Substitutions in a nanobody against a C40 family peptidase

The target is a bacterial C40 family peptidase, with this sequence: MRQKAASSLTLQQCRINLPRTAQQQYDVTQHIPLSEAQAGDLVFFHSTYNAGSYITHVGIYLGNNRMFHAGDPIGYADLTSPYWQQHLVGAGRIKQ

The starting nanobody, numbered sequentially along the chain rather than by an antibody scheme, is: EVQLQASGGGFVQPGGSLRLSCAASGADFNATANGWFRQAPGKEREFVSAIWPLNQWRHYYADSVKGRFTISRDNSKNTVYLQMNSLRAEDTATYYCAWVFPKNFVIANYYWGQGTQVTVSS

The two are predicted to dock like this:
């Protein structure tokens, strides 16, 4: 009715449509080491299950070596634990 | 198309309170996690609080805000709130809300709203 599509874009600082797989999400983000990650960046892991790809798991970094992730169950994890350290690849920053 | 609108920022004296709101439109929010982040000029973005309603309400807070901030969600309005009490100068920042669809070991969707400024100054 009105040309409000352009003005609705100003309601979001960053609108992100991520690809469907962990590997694809890794491939489209700027890779950075976890030591340089900021809260809100993605964190990536390998070999957490047999997925047919190297990157198998993604979470959201919360700072202080903590993440939120869609594990089983969904929840928070401490990235200093041996399990997560064994599988950690690095962080990814969503551009734009 | 999902759009997030954060609001409720402003100027407040130390010890005061503000309530931030983040409303979402345009998507299925039945299985979302929601969070708040903040960033002051020249500082790294930091996590503030998160909530998700699946199975059990799970609230999580950064240590710096525990006991002062409360996150909540009104599913009928697709809105998440951050009640900020006992505000301090160090809480001054732009606050951003995020809506996250965690599924199948990935982040299926990730939406980051416009920020709202909170300034705590005497």
């Amino acid at each position: 009715m009105r040309q409000k599509a352009a003005s609705s874009l100003t309601l979001q600082q960053c609108r992100i449509n991520l690809p469907r797989t962990a590997q694809q999400q890794y491939d489209v983000t700027q890779h950075i080491p976890l030591s340089e990650a900021q809260a809100g960046d993605l964190v990536f892991f390998h070999s957490t299950y047999n997925a047919g790809s190297y990157i198998t798991h993604v979470g959201i970094y919360l700072g202080n070596n903590r993440m939120f992730h869609a594990g089983d169950p969904i929840g928070y994890a401490d990235l200093t634990s041996p399990y997560w350290q064994q599988h950690l690849v690095g962080a990814g920053r969503i551009k734009q | 198309e999902v759009q997030l609108q954060a609001s409720g920022g402003g100027f407040v004296q130390p010890g005061g309170s503000l309530r931030l709101s983040c409303a979402a439109s345009g998507a299925d929010f039945n299985a979302t996690a929601n969070g708040w982040f903040r960033q002051a000029p020249g500082k790294e973005r930091e996590f503030v609080s998160a909530i998700w309603p699946l199975n059990q309400w799970r609230h999580y807070y950064a240590d710096s805000v525990k006991g002062r901030f409360t996150i909540s969600r009104d599913n009928s309005k697709n809105t998440v709130y951050l009640q900020m009490n006992s505000l301090r100068a160090e809480d001054t920042a732009t606050y951003y809300c995020a809506w996250v669809f965690p599924k199948n070991f990935v982040i299926a969707n990730y939406y980051w709203g416009q920020g709202t400024q909170v300034t705590v100054s005497s």

All structures here are predicted, and each effect on binding comes from comparing computed interfaces, not from measurement.

The first step is Phe105→Val, in CDR3 of the starting design, our template. The phenylalanine rests against the target's Tyr49, His57 and Gly71, and its backbone hydrogen-bonds to those of Val58 and Ala70. The substitution is predicted to weaken binding. Valine retains Tyr49, His57 and the Val58 bond but loses Gly71 and the Ala70 bond, probably because it is too short to span the site. Phe105 stays.

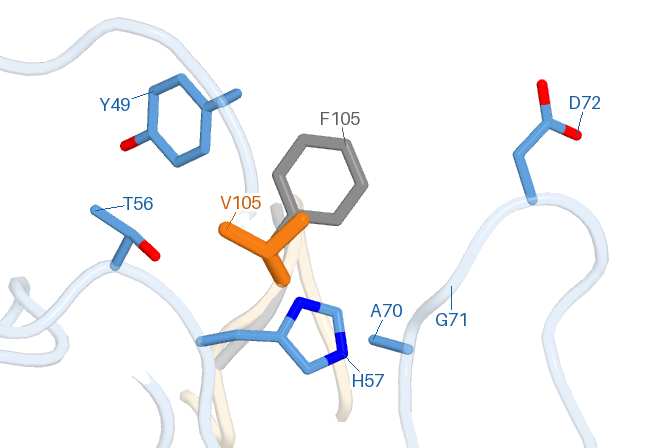
Phe105→Val, with the old side chain in gray, the new one in orange, and target residues including Tyr49, His57, Ala70 and Gly71 in blue. Throughout, dashed lines are the polar contacts of just the one model drawn; only those that persist from model to model count as bonds in the text.

Next comes Tyr110→Trp, also in CDR3. The tyrosine lies among the target's Ile16, Leu42, Ile60 and Ile94, with its hydroxyl bonded to the backbone of Gly40. Predicted binding weakens sharply. The complex cannot be modelled reliably, so there are no new contacts to read, but the indole may be too bulky for this hydrophobic pocket. The template is unchanged.

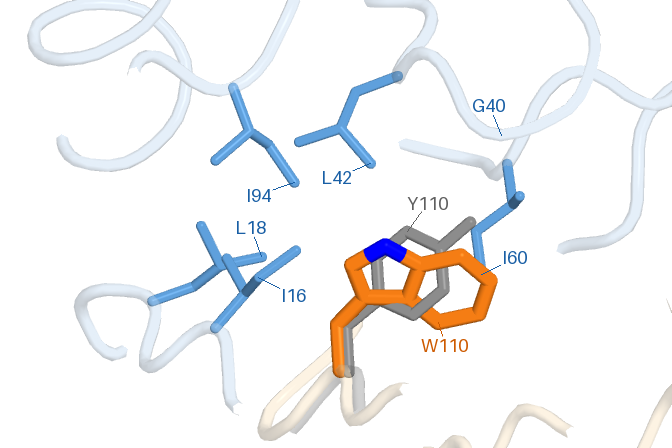
Tyr110→Trp among the target's Ile16, Gly40, Leu42, Ile60 and Ile94.

Tyr110→Glu replaces the same pocket-lining ring, and its bond to the target's Gly40, with an acid. This is predicted to weaken binding greatly. No dependable arrangement of the two proteins emerges. A carboxylate would probably give up its water with little in return among leucine and isoleucine side chains, and the substitution is dropped.

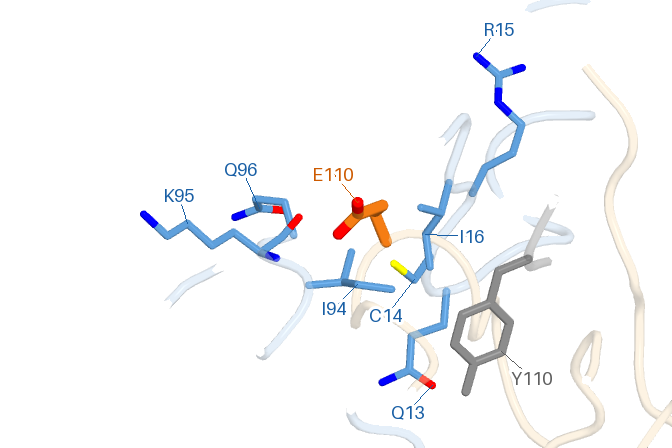
Tyr110→Glu, overlaid on the template complex, with the target's Arg15, Ile16, Ile94 and Lys95.

Pro102→Ile changes a CDR3 residue that touches the target's Phe68, Ala70 and Ile74. Predicted binding is essentially unchanged. Isoleucine reaches only Ala70, and the binder's Phe105 loses its hold on Tyr49, His57 and Val58, while its Gln114 picks up the target's Cys14. The contacts do not explain why these losses cost so little. The template keeps its proline.

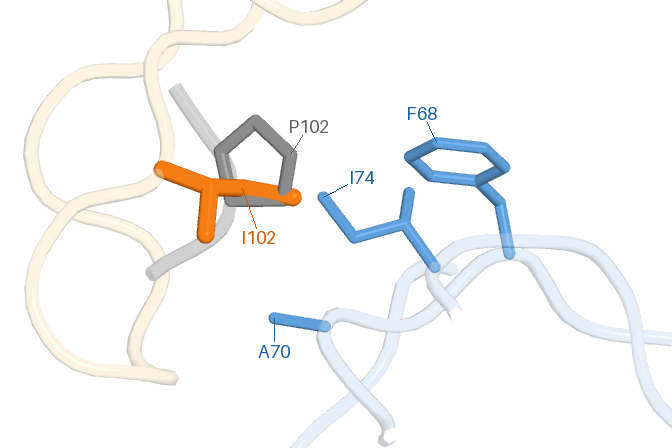
Pro102→Ile beside the target's Phe68, Ala70 and Ile74.

Tyr110→Asn puts a small, neutral amide where the tyrosine meets the target's Ile16, Leu42, Ile60 and Ile94. The step is predicted to weaken binding severely, and the nanobody's placement becomes uncertain. Since asparagine fares like glutamate, charge is unlikely to be the whole problem; a polar group in greasy surroundings is the more probable fault. It is not kept.

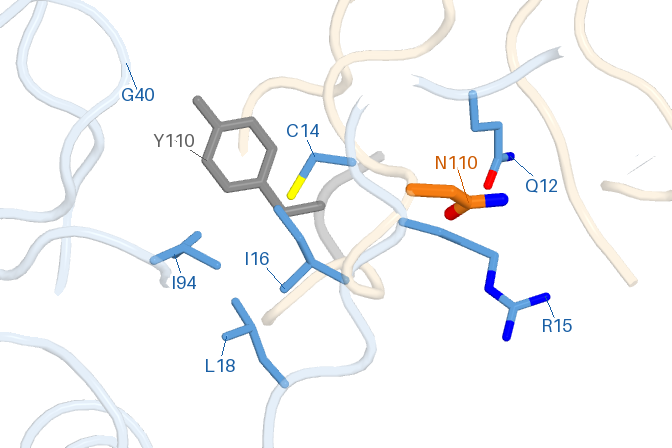
Tyr110→Asn, overlaid on the template complex, with the target's Ile16, Leu18, Gly40 and Ile94.

Tyr110→Leu exchanges that ring, with its hydrophobic contacts and its bond to the target's Gly40, for an aliphatic side chain. It is predicted to weaken binding, though less than the earlier replacements here. Leucine touches the target's Ile60 and forms a backbone hydrogen bond with Ile16, but the tyrosine's other contacts go, and the binder's Pro102 parts from Phe68. Nonpolar character seems to preserve the docking without guaranteeing a good fit. The template stands.

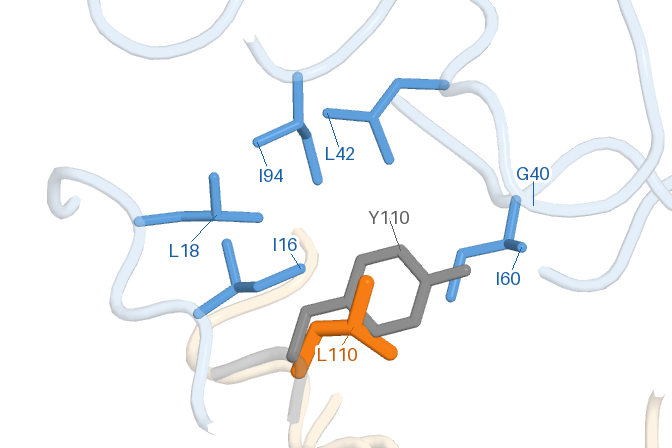
Tyr110→Leu with the target's Ile16, Leu18, Leu42, Ile60 and Ile94.

Pro102→Phe returns to the proline beside the target's Phe68, Ala70 and Ile74. This substitution is predicted to strengthen binding. The ring keeps those neighbours and adds Ile60 and His69, while the binder's Ile107 now reaches the target's Leu42. Among smaller shifts, the binder's Glu1 moves its packing from Arg15 to Gln13, and its Phe105 loses the Ala70 bond. A flat ring probably covers this largely nonpolar patch more fully than proline can. The Phe102 design becomes the template.

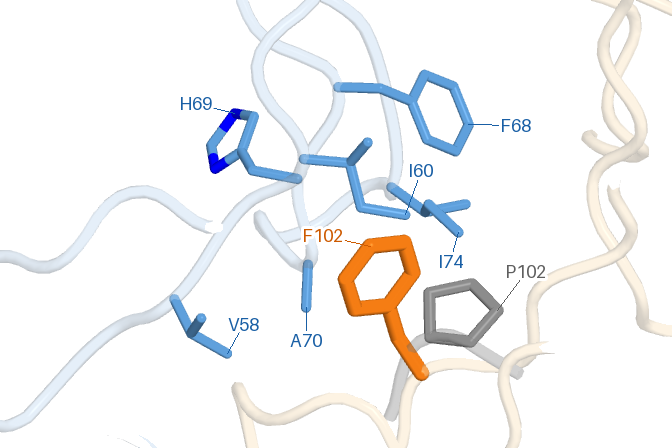
Pro102→Phe with the target's Ile60, Phe68, His69, Ala70 and Ile74.

In this template, Ile107→Gln alters a CDR3 residue that nestles against the target's Leu18, Leu42, Val58 and Ile60 and hydrogen-bonds through its backbone to Gln25. The predicted result is much weaker binding, with no trustworthy model of the complex. Glutamine could in principle make the same backbone bond, so the likely cause is an amide replacing a hydrophobic anchor. Ile107 is retained.

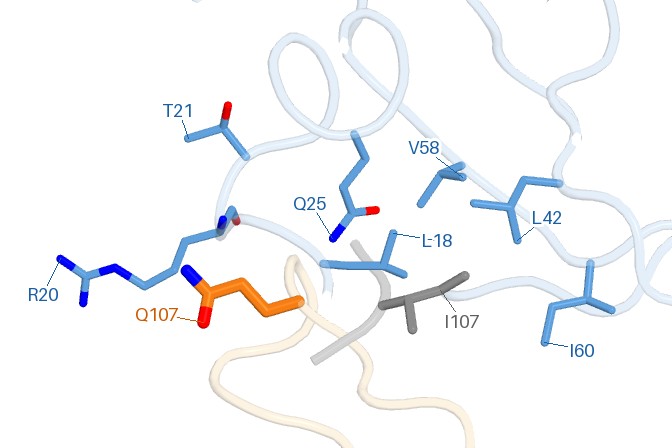
Ile107→Gln, overlaid on the template complex, with the target's Leu18, Gln25, Leu42, Val58 and Ile60.

Phe102→Val shrinks the side chain covering the target's Ile60, Phe68, His69, Ala70 and Ile74. Binding is predicted to weaken. Valine touches only Ala70, as isoleucine did, and the binder's Phe105 comes away from Tyr49 and His57. New hydrogen bonds, from the binder's Ala108 to the target's Leu18 and from its Asn109 to Asn17, apparently cannot make up for the uncovered patch. Phenylalanine remains.

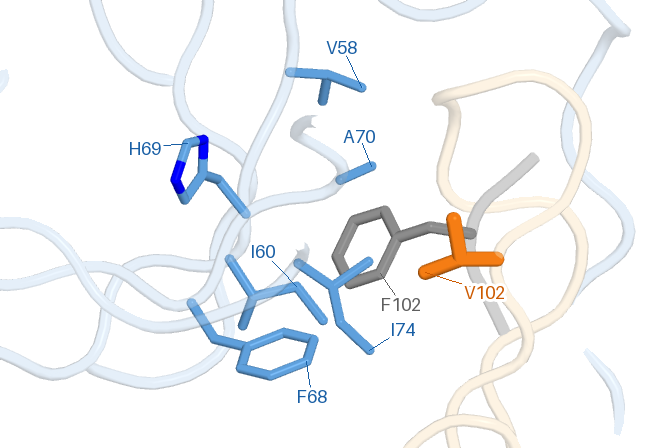
Phe102→Val with the target's Ile60, Phe68, His69, Ala70 and Ile74.

Val106→Ile adds a methylene to a CDR3 residue that sits against the target's Thr21, Ala22 and Val58. The step is predicted to weaken binding. Isoleucine holds Val58 but trades Thr21 and Ala22 for Arg20, and nearby the binder's Phe102 loses Ile60 and its Phe105 loses Tyr49. The site may be snug enough that one extra carbon nudges the loop aside. The template keeps valine.

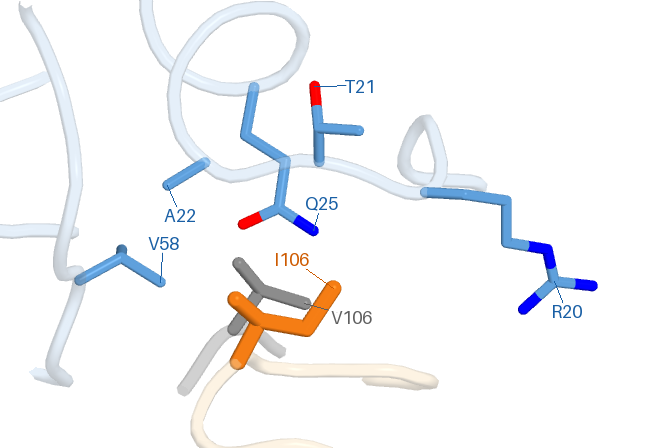
Val106→Ile with the target's Arg20, Thr21, Ala22 and Val58.

With Ile107→Asn, a short amide takes over from the isoleucine lodged between the target's Leu18, Leu42, Val58 and Ile60. This is predicted to weaken binding drastically, and no clear docking is found. Amides of different lengths now give the same result, which suggests that polarity matters more here than reach. The substitution is discarded.

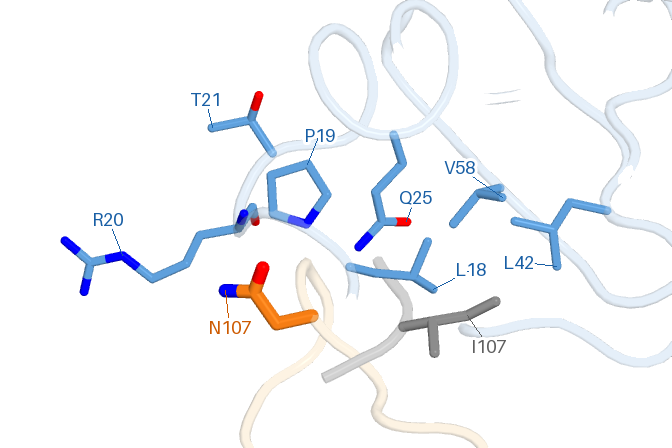
Ile107→Asn, overlaid on the template complex, with the target's Leu18, Gln25, Leu42 and Val58.

Tyr111→Leu removes a CDR3 ring that leans on the target's Cys14 and Arg15. Predicted binding stays about level. Leucine still meets Arg15 but not Cys14, and a few contacts slip elsewhere, including that of the binder's Phe102 with Ile60. Lying along the arginine seems not to require an aromatic ring. With nothing gained, Tyr111 stays.

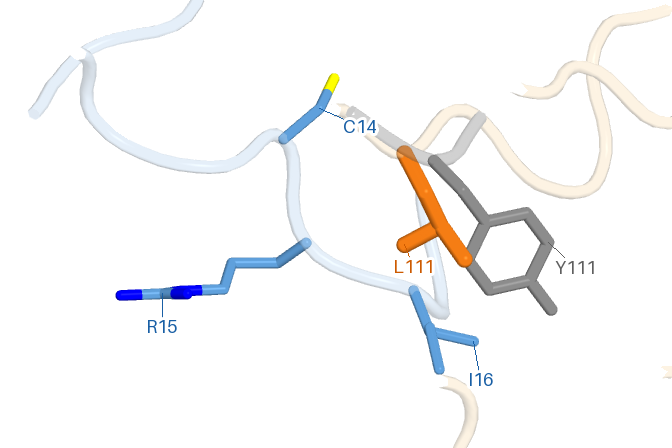
Tyr111→Leu beside the target's Cys14, Arg15 and Ile16.

Phe102→Lys brings a flexible, positively charged chain to the place where the ring spans the target's Ile60, Phe68, His69, Ala70 and Ile74. It is predicted to weaken binding. Lysine keeps only Ala70 and Ile74, presumably through its methylenes, which are a thin substitute for a ring. The binder's Tyr110 also loses Ile16, and its Arg45 ends up near the like-charged Arg93 of the target. The template does not change.

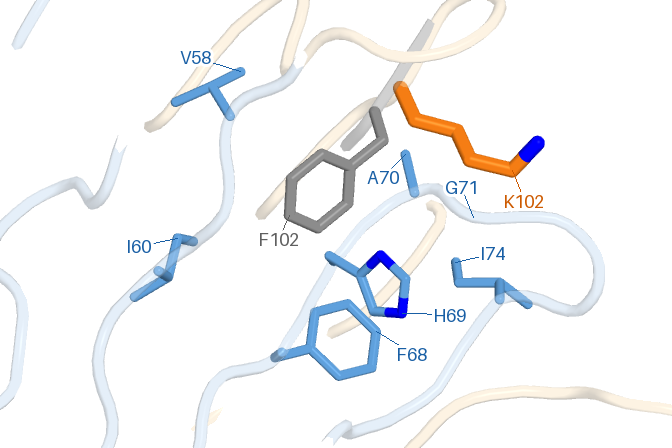
Phe102→Lys with the target's Ile60, Phe68, Ala70, Gly71 and Ile74.

Phe102→Glu places a negative charge on the same patch, where the phenylalanine reaches from the target's Ile60 to Ile74. The prediction is a steep weakening of binding, without a reliable structure to inspect. Glutamate has less hydrocarbon to offer than lysine and would probably hold its charge closer to the nonpolar surface. It is set aside.

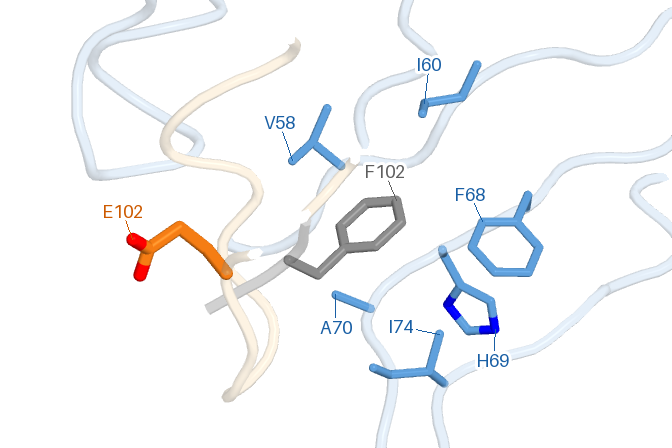
Phe102→Glu with the target's Ile60, Phe68, His69, Ala70 and Ile74.

Over in CDR2, Leu54→Met changes a residue whose only partner is the target's Pro73. The predicted effect on binding is negligible. Methionine makes the same contact and nothing else shifts, so this peripheral spot appears to accept either nonpolar chain. Leucine stays in the template.

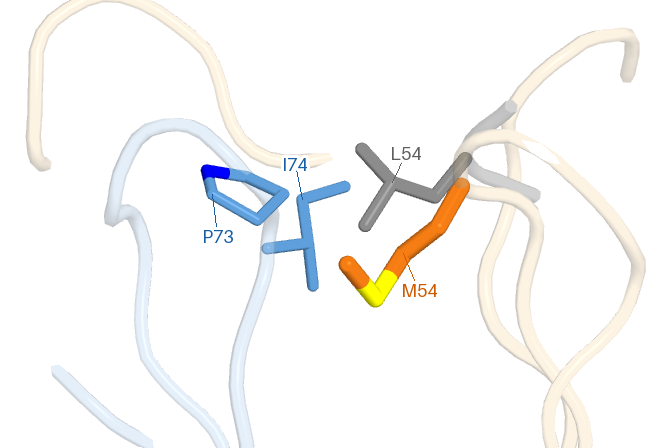
Leu54→Met next to the target's Pro73 and Ile74.

Trp52→Thr, also in CDR2, takes away an indole that lies over the target's Phe68, Gly75 and Tyr76 and hydrogen-bonds to the backbone of Ile74. Binding is predicted to remain about the same. Threonine keeps only Phe68, but the binder's Phe47, Ala50 and Tyr60 now touch that ring as its Ala33 lets go. This repacking may compensate for the missing bulk. Trp52 is carried forward.

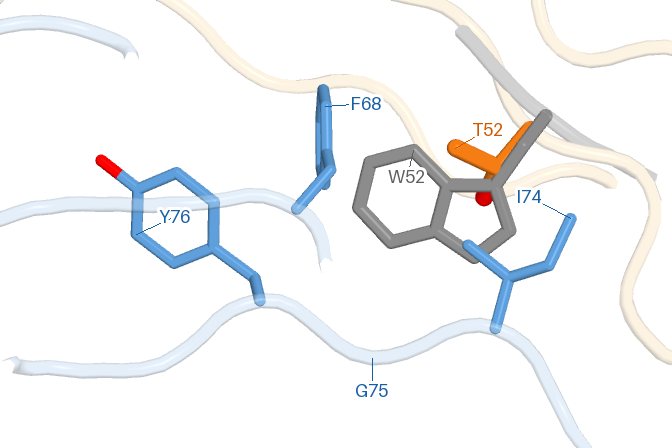
Trp52→Thr with the target's Phe68, Ile74, Gly75 and Tyr76.

Phe102→Trp enlarges the ring that contacts the target's Ile60, Phe68, His69, Ala70 and Ile74. This is predicted to weaken binding substantially. The indole keeps all of these except Ile74, but the nanobody shifts on the target, its Leu54 leaving Pro73 and its Phe105 leaving Tyr49. Tryptophan seems to fit only by displacing the rest of the binder, so the template retains Phe102.

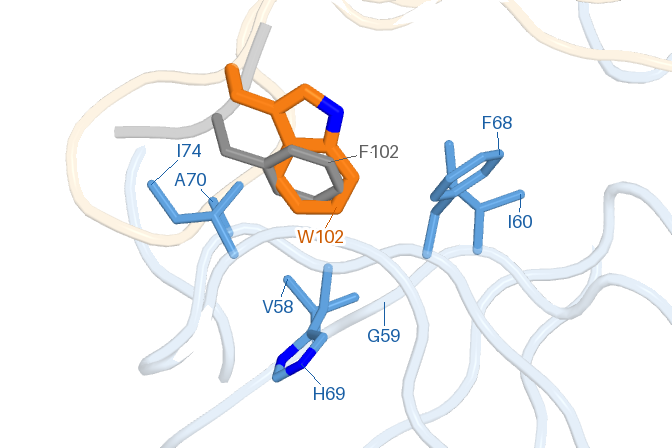
Phe102→Trp with the target's Ile60, Phe68, His69, Ala70 and Ile74.

Asn109→Asp puts a charge on a CDR3 residue that only grazes the target's Arg15. The substitution leaves predicted binding much as it was. Aspartate does form a salt bridge with Arg15, but such a pair, if exposed to water, often repays little more than the cost of desolvating it. Asn109 is kept.

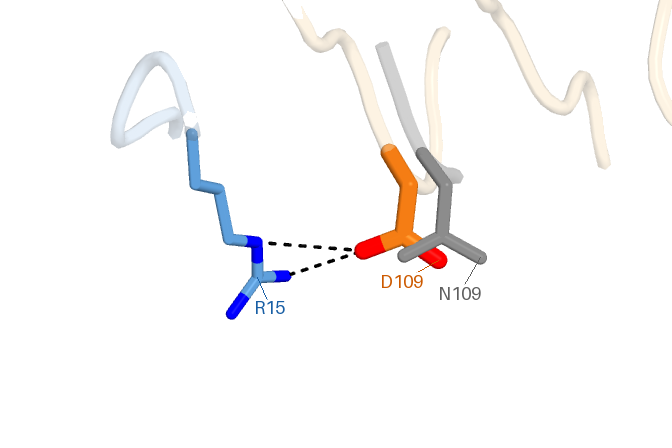
Asn109→Asp beside the target's Arg15.

Tyr110→Ile revisits the tyrosine, which in this template touches the target's Ile16, Leu42, Ile60 and Ile94, bonds to the Gly40 backbone, and pairs its own backbone with that of Ile16. The step is predicted to strengthen binding. Isoleucine keeps just the Ile16 backbone bond, so better pocket filling is not the explanation. Instead the binder's Ala108 gains a backbone bond with Leu18, its Ile107 meets Gly59 and its Thr32 meets Ile74, although its Phe37 loses Gly40 and its Phe102 loses Ile60. A β-branched residue may favor the extended backbone that pairs with this target strand. That could distinguish it from leucine, but leucine was tried alongside Pro102, so the comparison is imperfect. Ile110 is carried forward.

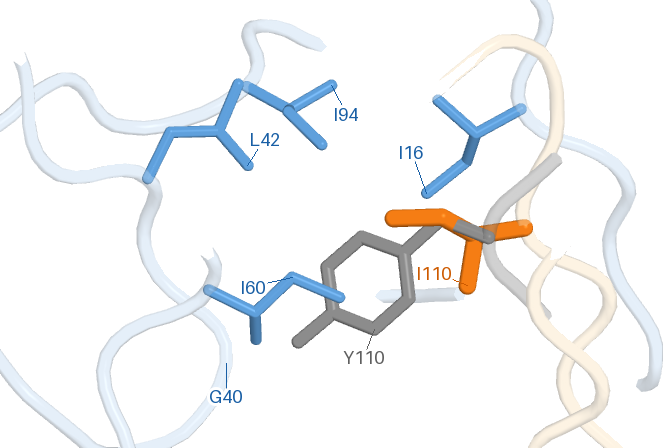
Tyr110→Ile with the target's Ile16, Gly40, Leu42, Ile60 and Ile94.

The best design overall combines Pro102→Phe and Tyr110→Ile. Its interface is modelled with confidence, and it is predicted to bind far more strongly than the starting nanobody. Its sequence is: EVQLQASGGGFVQPGGSLRLSCAASGADFNATANGWFRQAPGKEREFVSAIWPLNQWRHYYADSVKGRFTISRDNSKNTVYLQMNSLRAEDTATYYCAWVFFKNFVIANIYWGQGTQVTVSS

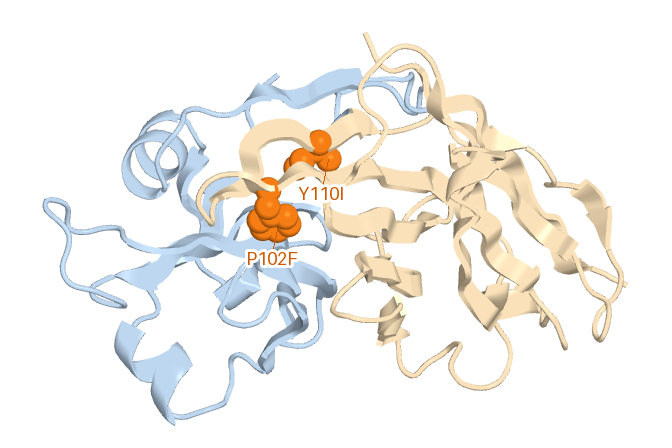
The whole final complex, with the target in pale blue, the binder in pale orange and the side chains that differ from the start as orange spheres.

For this target, the predictions favor a CDR3 that runs alongside a strand while covering the adjacent hydrophobic surface. The backbones of the binder's Ala108, Ile110 and Trp112 pair with the target's Leu18, Ile16 and Cys14. Position 110 does best with isoleucine, at least alongside Phe102, and tolerates tyrosine; leucine does less well, and tryptophan, glutamate and asparagine are to be avoided. Position 107 needs a hydrophobic side chain such as isoleucine against the target's Leu18 and Ile60, and accepts neither amide. Position 102 favors phenylalanine over the target's Phe68, His69, Ala70 and Ile74, since smaller residues cover too little, tryptophan appears too large, and either charge is costly.

Nearby, the models prefer valine to isoleucine at binder position 106, and phenylalanine to valine at 105, although the latter was tested only in the starting design and Phe105 is not among the final contacts. Positions 52, 54, 109 and 111 each accept the one alternative tried, and an added salt bridge to the target's Arg15 brings no clear predicted gain. What the predictions reward is nonpolar side chains of the right size and shape in the heart of CDR3, without polar groups or excess bulk against the target's hydrophobic patches.